The binder, a nanobody, covered a patch of strands, helices and loops on a DUF6036 domain-containing protein from Actinomycetes. The patch mixed hydrophobic side chains with polar and charged ones. A computational model judged predicted interfaces, so every structure and binding change here was calculated, not measured.

Target sequence: MRRSELEHAIRAATEIIRQDAVFIIGSQAILGSFTEDELPAEATRSEEVDIAPMQDDDAQSLATQLDAAIGEMSHFHETHGFYVQGVDLDQAVLPAGWEHRLVKVNNANTLGRTGLCLEPHDLCVAKLIACRAKDHLFVGALLEHGLVNREILAERLLTVSNDDVRRDRALSLVRSASQI

Starting nanobody: QVQLQESGGGLVQAGGSLTLSCAVSGLILIVYTMGWFRQAPGKEREFVAAISWDGRSTYYTDSVKGRFTISRDNAKNTVFLQMNSLKPEDTAVYYCAAELRASVREMQNPNALNYWGQGTQVTVSS

The predicted pose of the binder on its target:
């Protein structure tokens, strides 16, 4: 994915759910901080933009509207080659202070609507907690290219309080001399 | 560093008006539901008003409905409380508070809120 496609996703999602801002989580949040030219292929391979509504009495309802209009297998996906996955932000395990580190995307291409992207280290923490094979490849590629810092990842992981087992496993991986 | 700084308090005659401001730094204000609380001497801190992140939803305690208006300016990182038709019973220290993605109704519980200002005194004389 490219930065312009992230901007398009923000524009489309905010229009559909009638909110002036959205959270961007998952791998393509990295495009808030870096352009595709600055990123390894592992970081931009996904066609999916994970978008959470800012606020909803039932966030699944707004997430479902996103999926229906611009999700996987939609006309939007066929036309543009990428799609939006509506998500519930409460399902992400995030470091303390993540909300202060959000990276704003707001310009003429977003029609003045705002995407709030996870900061690269907070994004990597969420992926280390999820611990899927693709998540390890993503985090490993960013570490190898010097785009995130092992010591910062460890510091952020220490602030995770609601999953001690996965946090401690993630800490061991980050502190190991071995490749992630 | 998160800071919520209230201002605009003071002494005012009954029936008068006052505008409180809450200047917010260290937060991206657009992700927060904002509220005002007050505490009179010898009483527990009580909810006054709340406003959603986009300003479209508001909620007021019954004793201030129709007299007080909460508003926000996300571009200036500021929240306001316009207080009209003030009564001696409105005398209190007023506190600004913030909570990530709370509903305006969830703001009623002060124990659930993570960010607080230091307060500003409002005194309404008869």
């Amino acid at each position: 994915m490219r930065r312009s496609e992230l901007e398009h996703a923000i524009r489309a999602a905010t229009e559909i759910i009638r909110q002036d801002a959205v959270f961007i989580i998952g791998s393509q949040a990295i495009l808030g901080s870096f352009t595709e030219d600055e990123l390894p292929a592992e970081a931009t391979r996904s066609e999916e933009v994970d978008i959470a509504p800012m606020q909803d009495d039932d966030a699944q309802s707004l997430a479902t509207q996103l999926d229906a209009a611009i999700g996987e297998m939609s006309h939007f996906h066929e036309t543009h080659g990428f799609y939006v996955q509506g998500v519930d932000l409460d399902q992400a395990v995030l470091p303390a202070g993540w909300e202060h580190r959000l990276v704003k995307v707001n310009n003429a291409n977003t029609l003045g609507r705002t995407g709030l992207c996870l900061e690269p280290h907070d994004l990597c923490v969420a992926k280390l907690i999820a611990c899927r094979a693709k998540d390890h490849l993503f985090v490993g590629a960013l570490l190898e290219h010097g785009l995130v810092n092992r010591e910062i990842l460890a510091e952020r992981l220490l602030t995770v309080s609601n999953d001690d087992v996965r946090r401690d496993r993630a800490l061991s991986l980050v502190r190991s001399a071995s490749q992630i | 560093q998160v800071q919520l700084q209230e201002s605009g308090g003071g002494l005012v005659q009954a029936g008068g008006s006052l505008t409180l401001s809450c200047a917010v730094s260290g937060l991206i204000l657009i992700v927060y539901t904002m509220g005002w609380f007050r505490q009179a001497p010898g009483k527990e801190r009580e909810f006054v008003a709340a406003i959603s992140w986009d300003g479209r939803s508001t909620y007021y305690t019954d004793s201030v409905k129709g007299r007080f208006t909460i508003s926000r300016d996300n571009a200036k990182n500021t929240v306001f409380l316009q207080m009209n038709s003030l009564k001696p019973e409105d005398t209190a220290v007023y506190y600004c508070a913030a909570e990530l993605r709370a509903s305006v109704r969830e703001m009623q519980n002060p124990n659930a809120l993570n960010y607080w200002g230091q307060g500003t005194q409002v005194t309404v004389s008869s």

Numbering ran sequentially along each chain, without an antibody scheme. At the start, CDR1 lay against the target's F23, M54, H100 and L102, and CDR2 met its R18, Q19, M54 and Q55. CDR3 reached its F23, M54, Q55, L89, D90 and the W98 to H100 stretch. Each mutant was made from, and compared with, the incumbent, the best design up to then. All mutations were in the binder.

The V31->I + A102->L mutant brought no predicted gain or loss. In CDR1, isoleucine kept valine's packing on the target's F23 and M54 and also reached E99. In CDR3, leucine lost alanine's backbone hydrogen bond to target Q55, and binder W53 left that residue too. Gains and losses may have cancelled, and the starting design stayed.

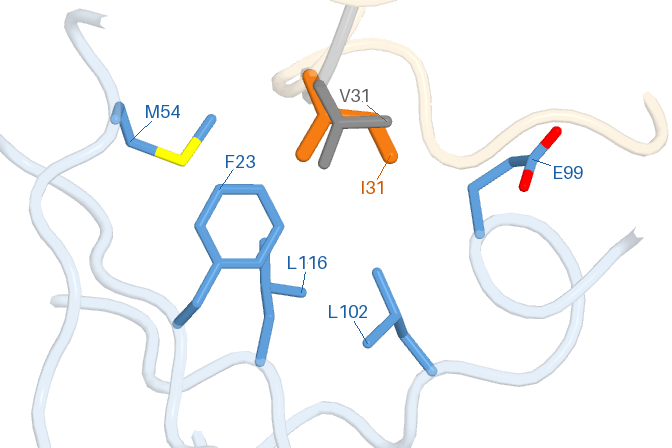
V31->I near target F23, M54 and E99, with the old side chain gray, the new one orange and target residues blue. Throughout, dashed lines are the polar contacts of just the one model drawn; only those that persist from model to model count as bonds in the text.

The next change was W53->Q + A102->E, and the computed verdict was strongly destabilizing for binding. The model could not place this mutant reliably. W53, in CDR2, had rested on the target's Q19, M54 and Q55. Glutamine offered much less surface, while glutamate brought negative charge toward an acidic loop. Either could have hurt.

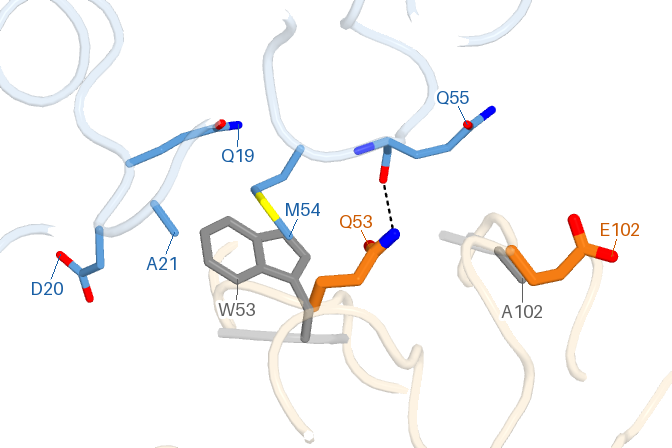
W53->Q + A102->E with target Q19, M54 and Q55.

As for T33->A + P110->R + A112->L, predicted binding ended up about as before, and the incumbent stayed. T33, in CDR1, had only grazed target Q55, and alanine made no lasting contact. The two CDR3 positions engaged nothing before or after, which probably explained their tolerance.

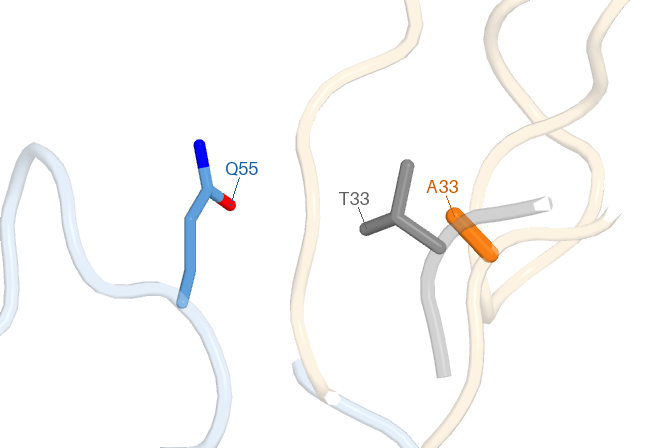
T33->A beside target Q55.

The V31->K + A102->S mutant was dropped, with far worse predicted binding. No dependable pose emerged. Lysine put a charge where valine had met the target's hydrophobic F23 and M54, a plausible mismatch, though the serine's share could not be separated.

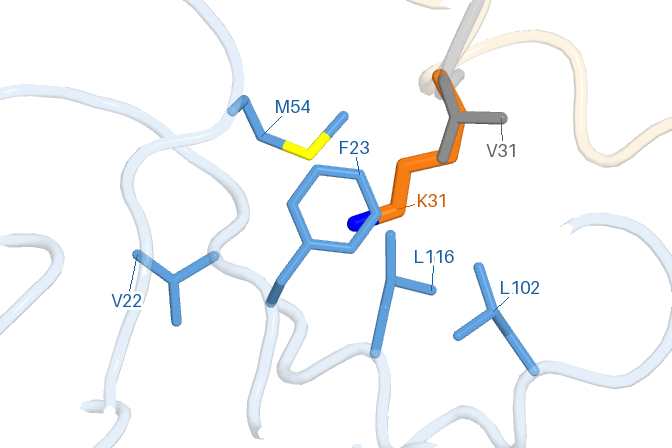
V31->K, laid onto the earlier design's pose, near target F23, M54 and L102.

For V31->I + V104->P + E106->K, the modelled verdict was stabilizing, and this mutant became the incumbent. I31 extended its packing from the target's F23 and M54 to E99 and L102. In CDR3, P104 brushed target Q55, K106 stayed free, and S103 gained a hydrogen bond to target D57. Proline may have stiffened the loop, and lysine may have suited the acidic surroundings, but no mutation could be credited alone.

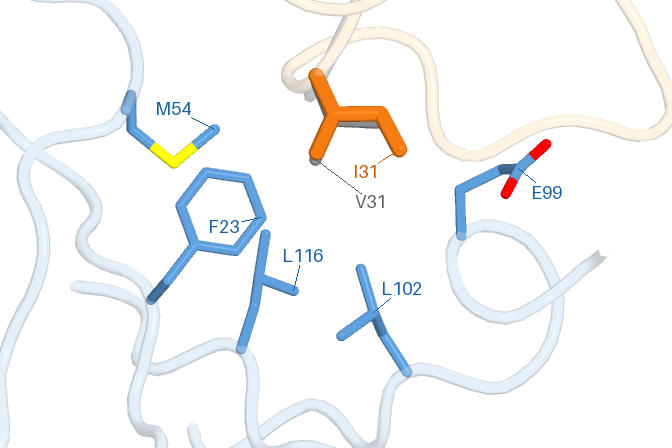
V31->I among target F23, M54, E99 and L102.

With G26->T + R101->L + A102->T, the binder was expected to bind far worse. R101, in CDR3, had packed on the target's F23 and L89, hydrogen-bonded to the M54 backbone and formed a salt bridge with D90. Leucine packed on F23, M54 and Q55 but could supply neither polar link, the likeliest cost. Binder S103 also lost target D57, while the threonines changed no contacts.

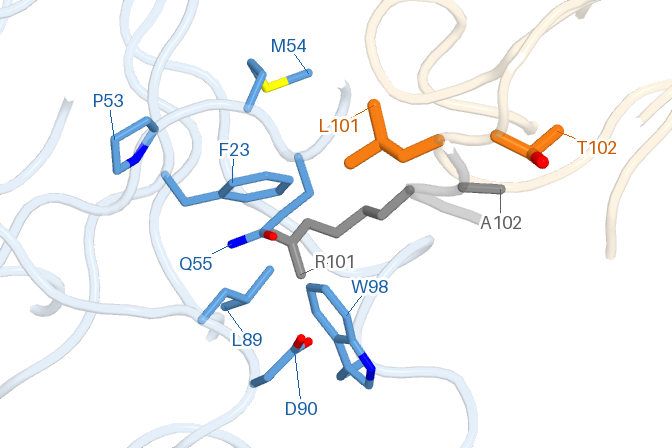
R101->L + A102->T with target F23, M54, Q55, L89 and D90.

The I31->V + P104->T mutant was predicted to bind worse and was set aside. Valine retained the target's F23 and M54 but gave up E99 and L102, and threonine lost proline's light touch on Q55. Less packing or a looser CDR3 could have been responsible.

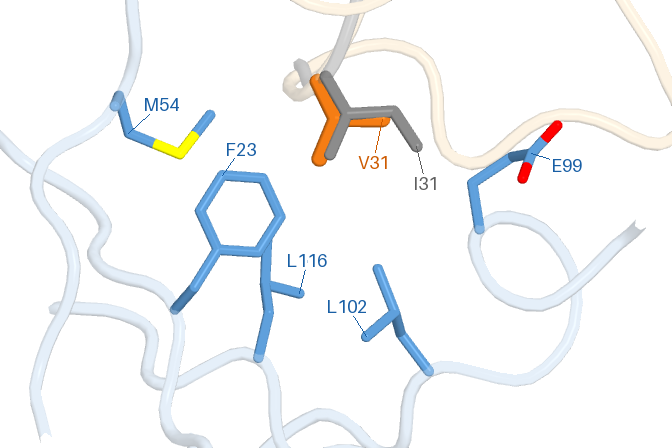
I31->V near target F23, M54, E99 and L102.

The verdict on R56->I + R101->E was a large predicted loss of binding, and the pose was uncertain. Isoleucine in CDR2 could not reproduce arginine's hydrogen bond to the backbone of target R18. Glutamate reversed the charge facing target D90, probably turning attraction into repulsion.

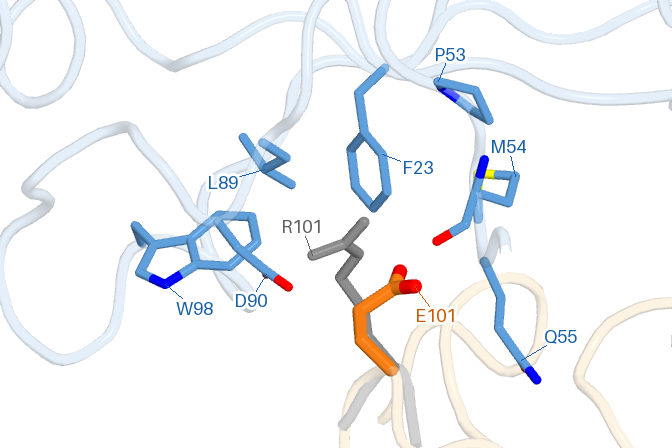
R101->E, laid onto the earlier design's pose, near target F23, L89 and D90.

As for I31->L + S52->N + R101->Y, modelled binding ended up far worse, with no trustworthy placement. Tyrosine lacked the charge to pair with target D90. Leucine changed the branching against target F23, and asparagine enlarged a CDR2 residue that had skimmed target Q55, so the cause remained open.

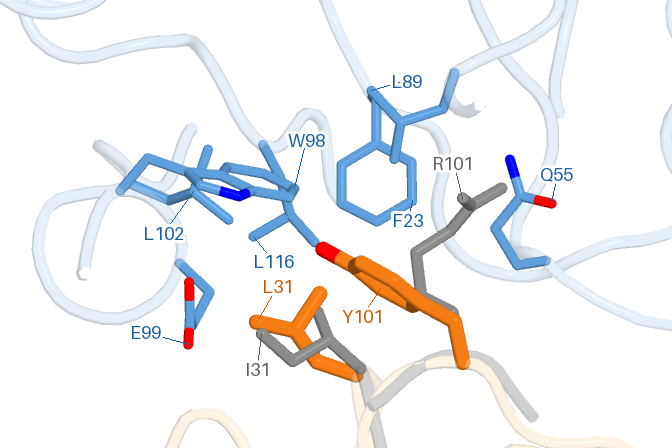
R101->Y + I31->L with target F23, Q55, L89 and L102.

The Y32->A + R101->T mutant was discarded, its computed binding far weaker. Its position on the target was unresolved. Y32, in CDR1, had only lightly met the target's E99 and H100, though its ring may have supported the loops. Threonine was short and neutral, a poor substitute for arginine's reach to target D90.

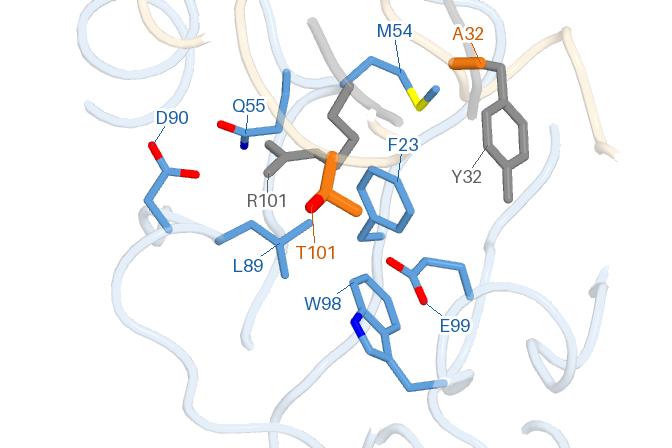
R101->T + Y32->A with target F23, D90 and E99.

The change I31->A + S103->N was modelled as strongly destabilizing, and gave no reliable complex. Alanine removed most of the side chain that had packed around the target's F23 and M54, perhaps leaving a gap. Asparagine may also have disturbed serine's hydrogen bond to target D57.

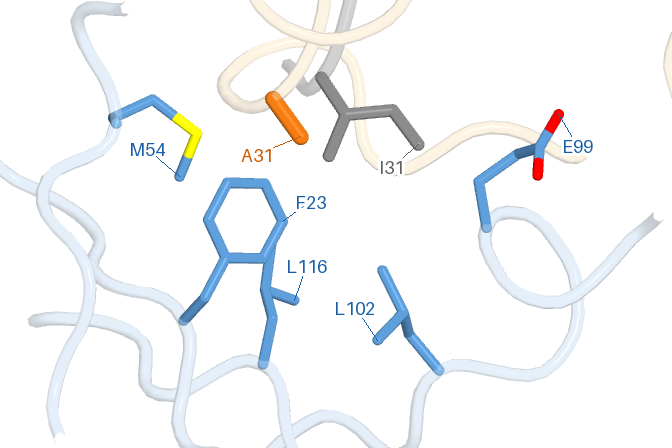
I31->A near target F23, M54 and L102.

With I31->V + L113->I, predicted binding ended up better, and both mutations passed into the new incumbent. Valine kept only target F23, binder S103 lost its hydrogen bond to target D57, and position 113 in CDR3 touched the target in neither form. The contacts did not explain the gain. Since I31->V had also appeared in a weaker mutant, its companion mutation evidently mattered.

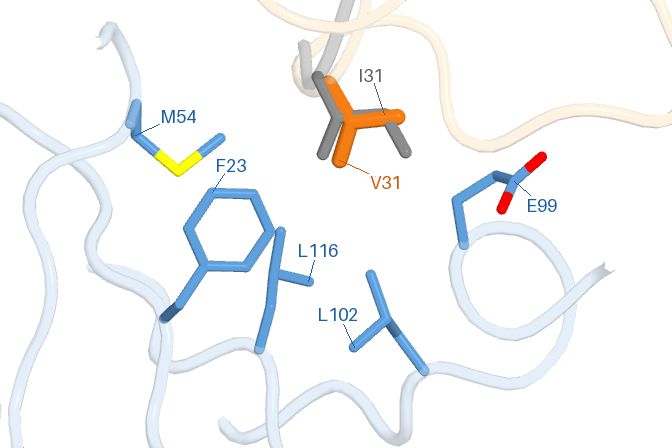
I31->V with target F23, M54, E99 and L102.

The I30->W + R101->H mutant was dropped for much poorer predicted binding. In CDR1, tryptophan traded the target's M54 for A21, K104 and T114 while keeping L116. Histidine made backbone hydrogen bonds along the target's P53 to D56 loop, but lost arginine's packing on F23 and its salt bridges to D56 and D90. Neighbouring binder contacts shifted as well. The new contacts apparently could not replace the old.

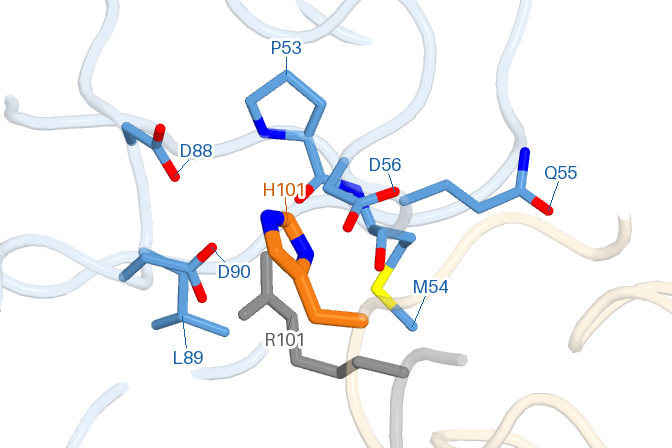
R101->H with target P53, M54, D56, L89 and D90.

For W53->N + A102->T, the computed verdict was heavily destabilizing. Tryptophan had spanned the target's Q19, A21, M54 and Q55, whereas asparagine kept M54 and hydrogen-bonded to Q55. Threonine merely grazed the target. Binder R56 gained a salt bridge to target D20, but binder I30 and R101 lost their links to M54. New polar bonds seemed a poor exchange for broad packing.

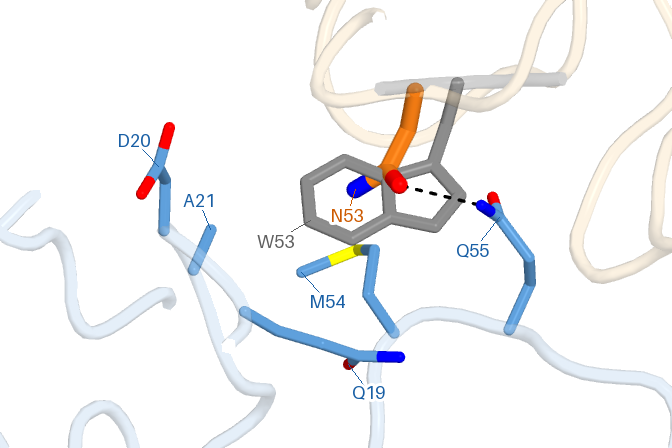
W53->N with target Q19, A21, M54 and Q55.

As for W53->Y + L100->Y, the binder was expected to bind far worse. The smaller ring at 53 held the target's Q19 and M54 but not A21 or Q55. In CDR3, Y100 kept target W98 and lost E99. Binder I30 left target M54, and the salt bridge from binder R56 to target D20 reappeared without rescuing the mutant.

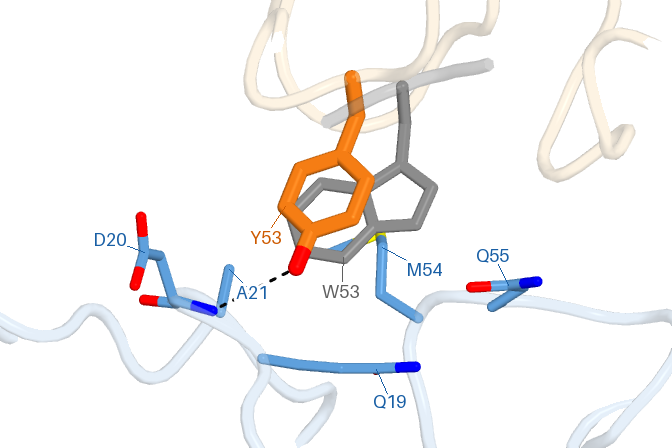
W53->Y with target Q19, A21, M54 and Q55.

The I28->W + W53->F mutant was rejected, predicted to bind much worse. Phenylalanine kept all of tryptophan's partners, and W28 in CDR1 spread from the target's L102 to K104 and L116. However, binder I30 lost target M54 and L116, R101 lost target D56, and binder D54 came close to the like-charged target D20. Crowding or repulsion may have outweighed the added packing.

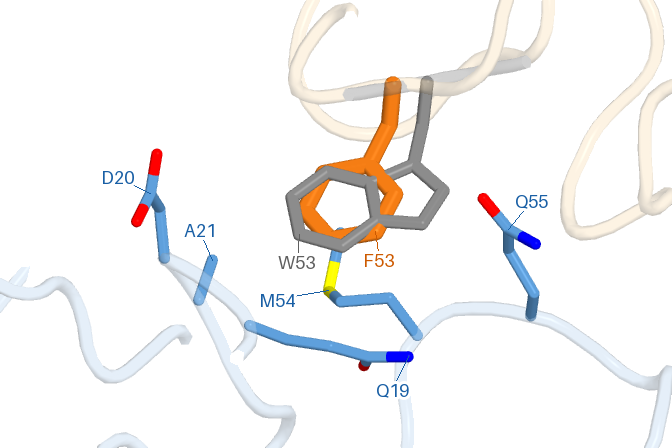
W53->F with target Q19, D20, A21, M54 and Q55.

The change L29->F + S103->F was predicted to stabilize binding, and both mutations were carried forward. Position 29 in CDR1 stayed off the target, and F103 exchanged serine's packing on target D57 for faint contact with Q55 and D56. Binder R101 and A102 gained backbone hydrogen bonds to target Q55, while R101 gave up its M54 hydrogen bond and D56 salt bridge. The benefit may have come indirectly, through loop positioning.

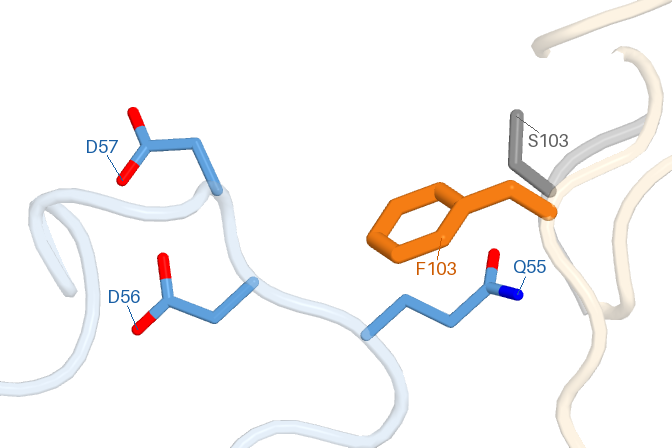
S103->F beside target Q55, D56 and D57.

With A102->L + F103->S + Q108->E, modelled binding ended up far worse. Leucine again lost the backbone hydrogen bond to target Q55, and neither S103 nor E108, also in CDR3, held the target. Binder W53 left target Q55, and I30 left M54 and L116. A102->L had been tolerated in an earlier combination, so it could not simply be blamed.

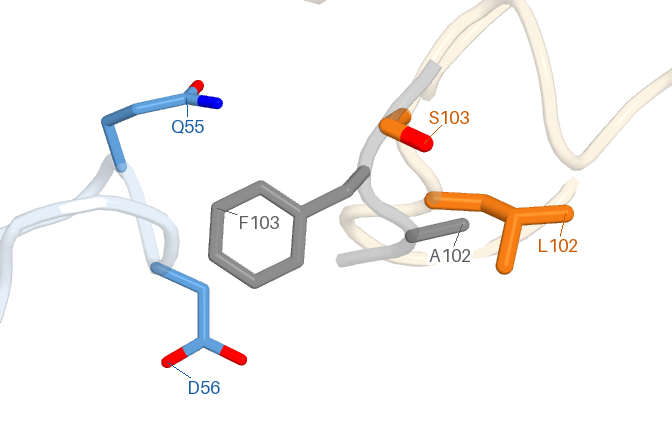
F103->S + A102->L beside target Q55 and D56.

The best design overall carried L29->F + S103->F + V104->P + E106->K + L113->I, with valine restored at 31. It was predicted to bind far better than the start, with a confidently modelled interface.

Final nanobody: QVQLQESGGGLVQAGGSLTLSCAVSGLIFIVYTMGWFRQAPGKEREFVAAISWDGRSTYYTDSVKGRFTISRDNAKNTVFLQMNSLKPEDTAVYYCAAELRAFPRKMQNPNAINYWGQGTQVTVSS

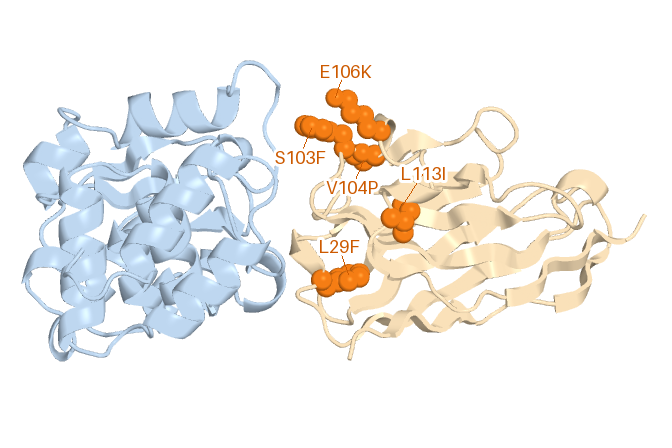
The final complex, with the target pale blue, the binder pale orange and side chains differing from the start as orange spheres.

The predictions favored a binder with arginine at 101, long enough to pack on the target's F23 and L89 and charged to pair with D90. They also favored tryptophan at 53, spread over the target's Q19, A21, M54 and Q55. Every mutant replacing either was predicted to be far worse, although each carried other mutations too.

In CDR1, the preference was for branched hydrophobic side chains: I28 on the target's L102 and K104, I30 on M54 and L116, and valine or isoleucine at 31 on F23. Binder R101 and A102 held target Q55 through backbone hydrogen bonds. At the edges, binder R56 bonded to the backbone of target R18, L100 packed on E99, and Y115 bonded to H100.

The retained mutations all lay at positions with little or no final contact, suggesting room for improvement in the residues that shaped the loops. The predictions argued against losing the charge at 101, shrinking 53, placing tryptophan at 28 or 30, or putting lysine, alanine or leucine at 31, and against treating extra contacts as evidence of a better design.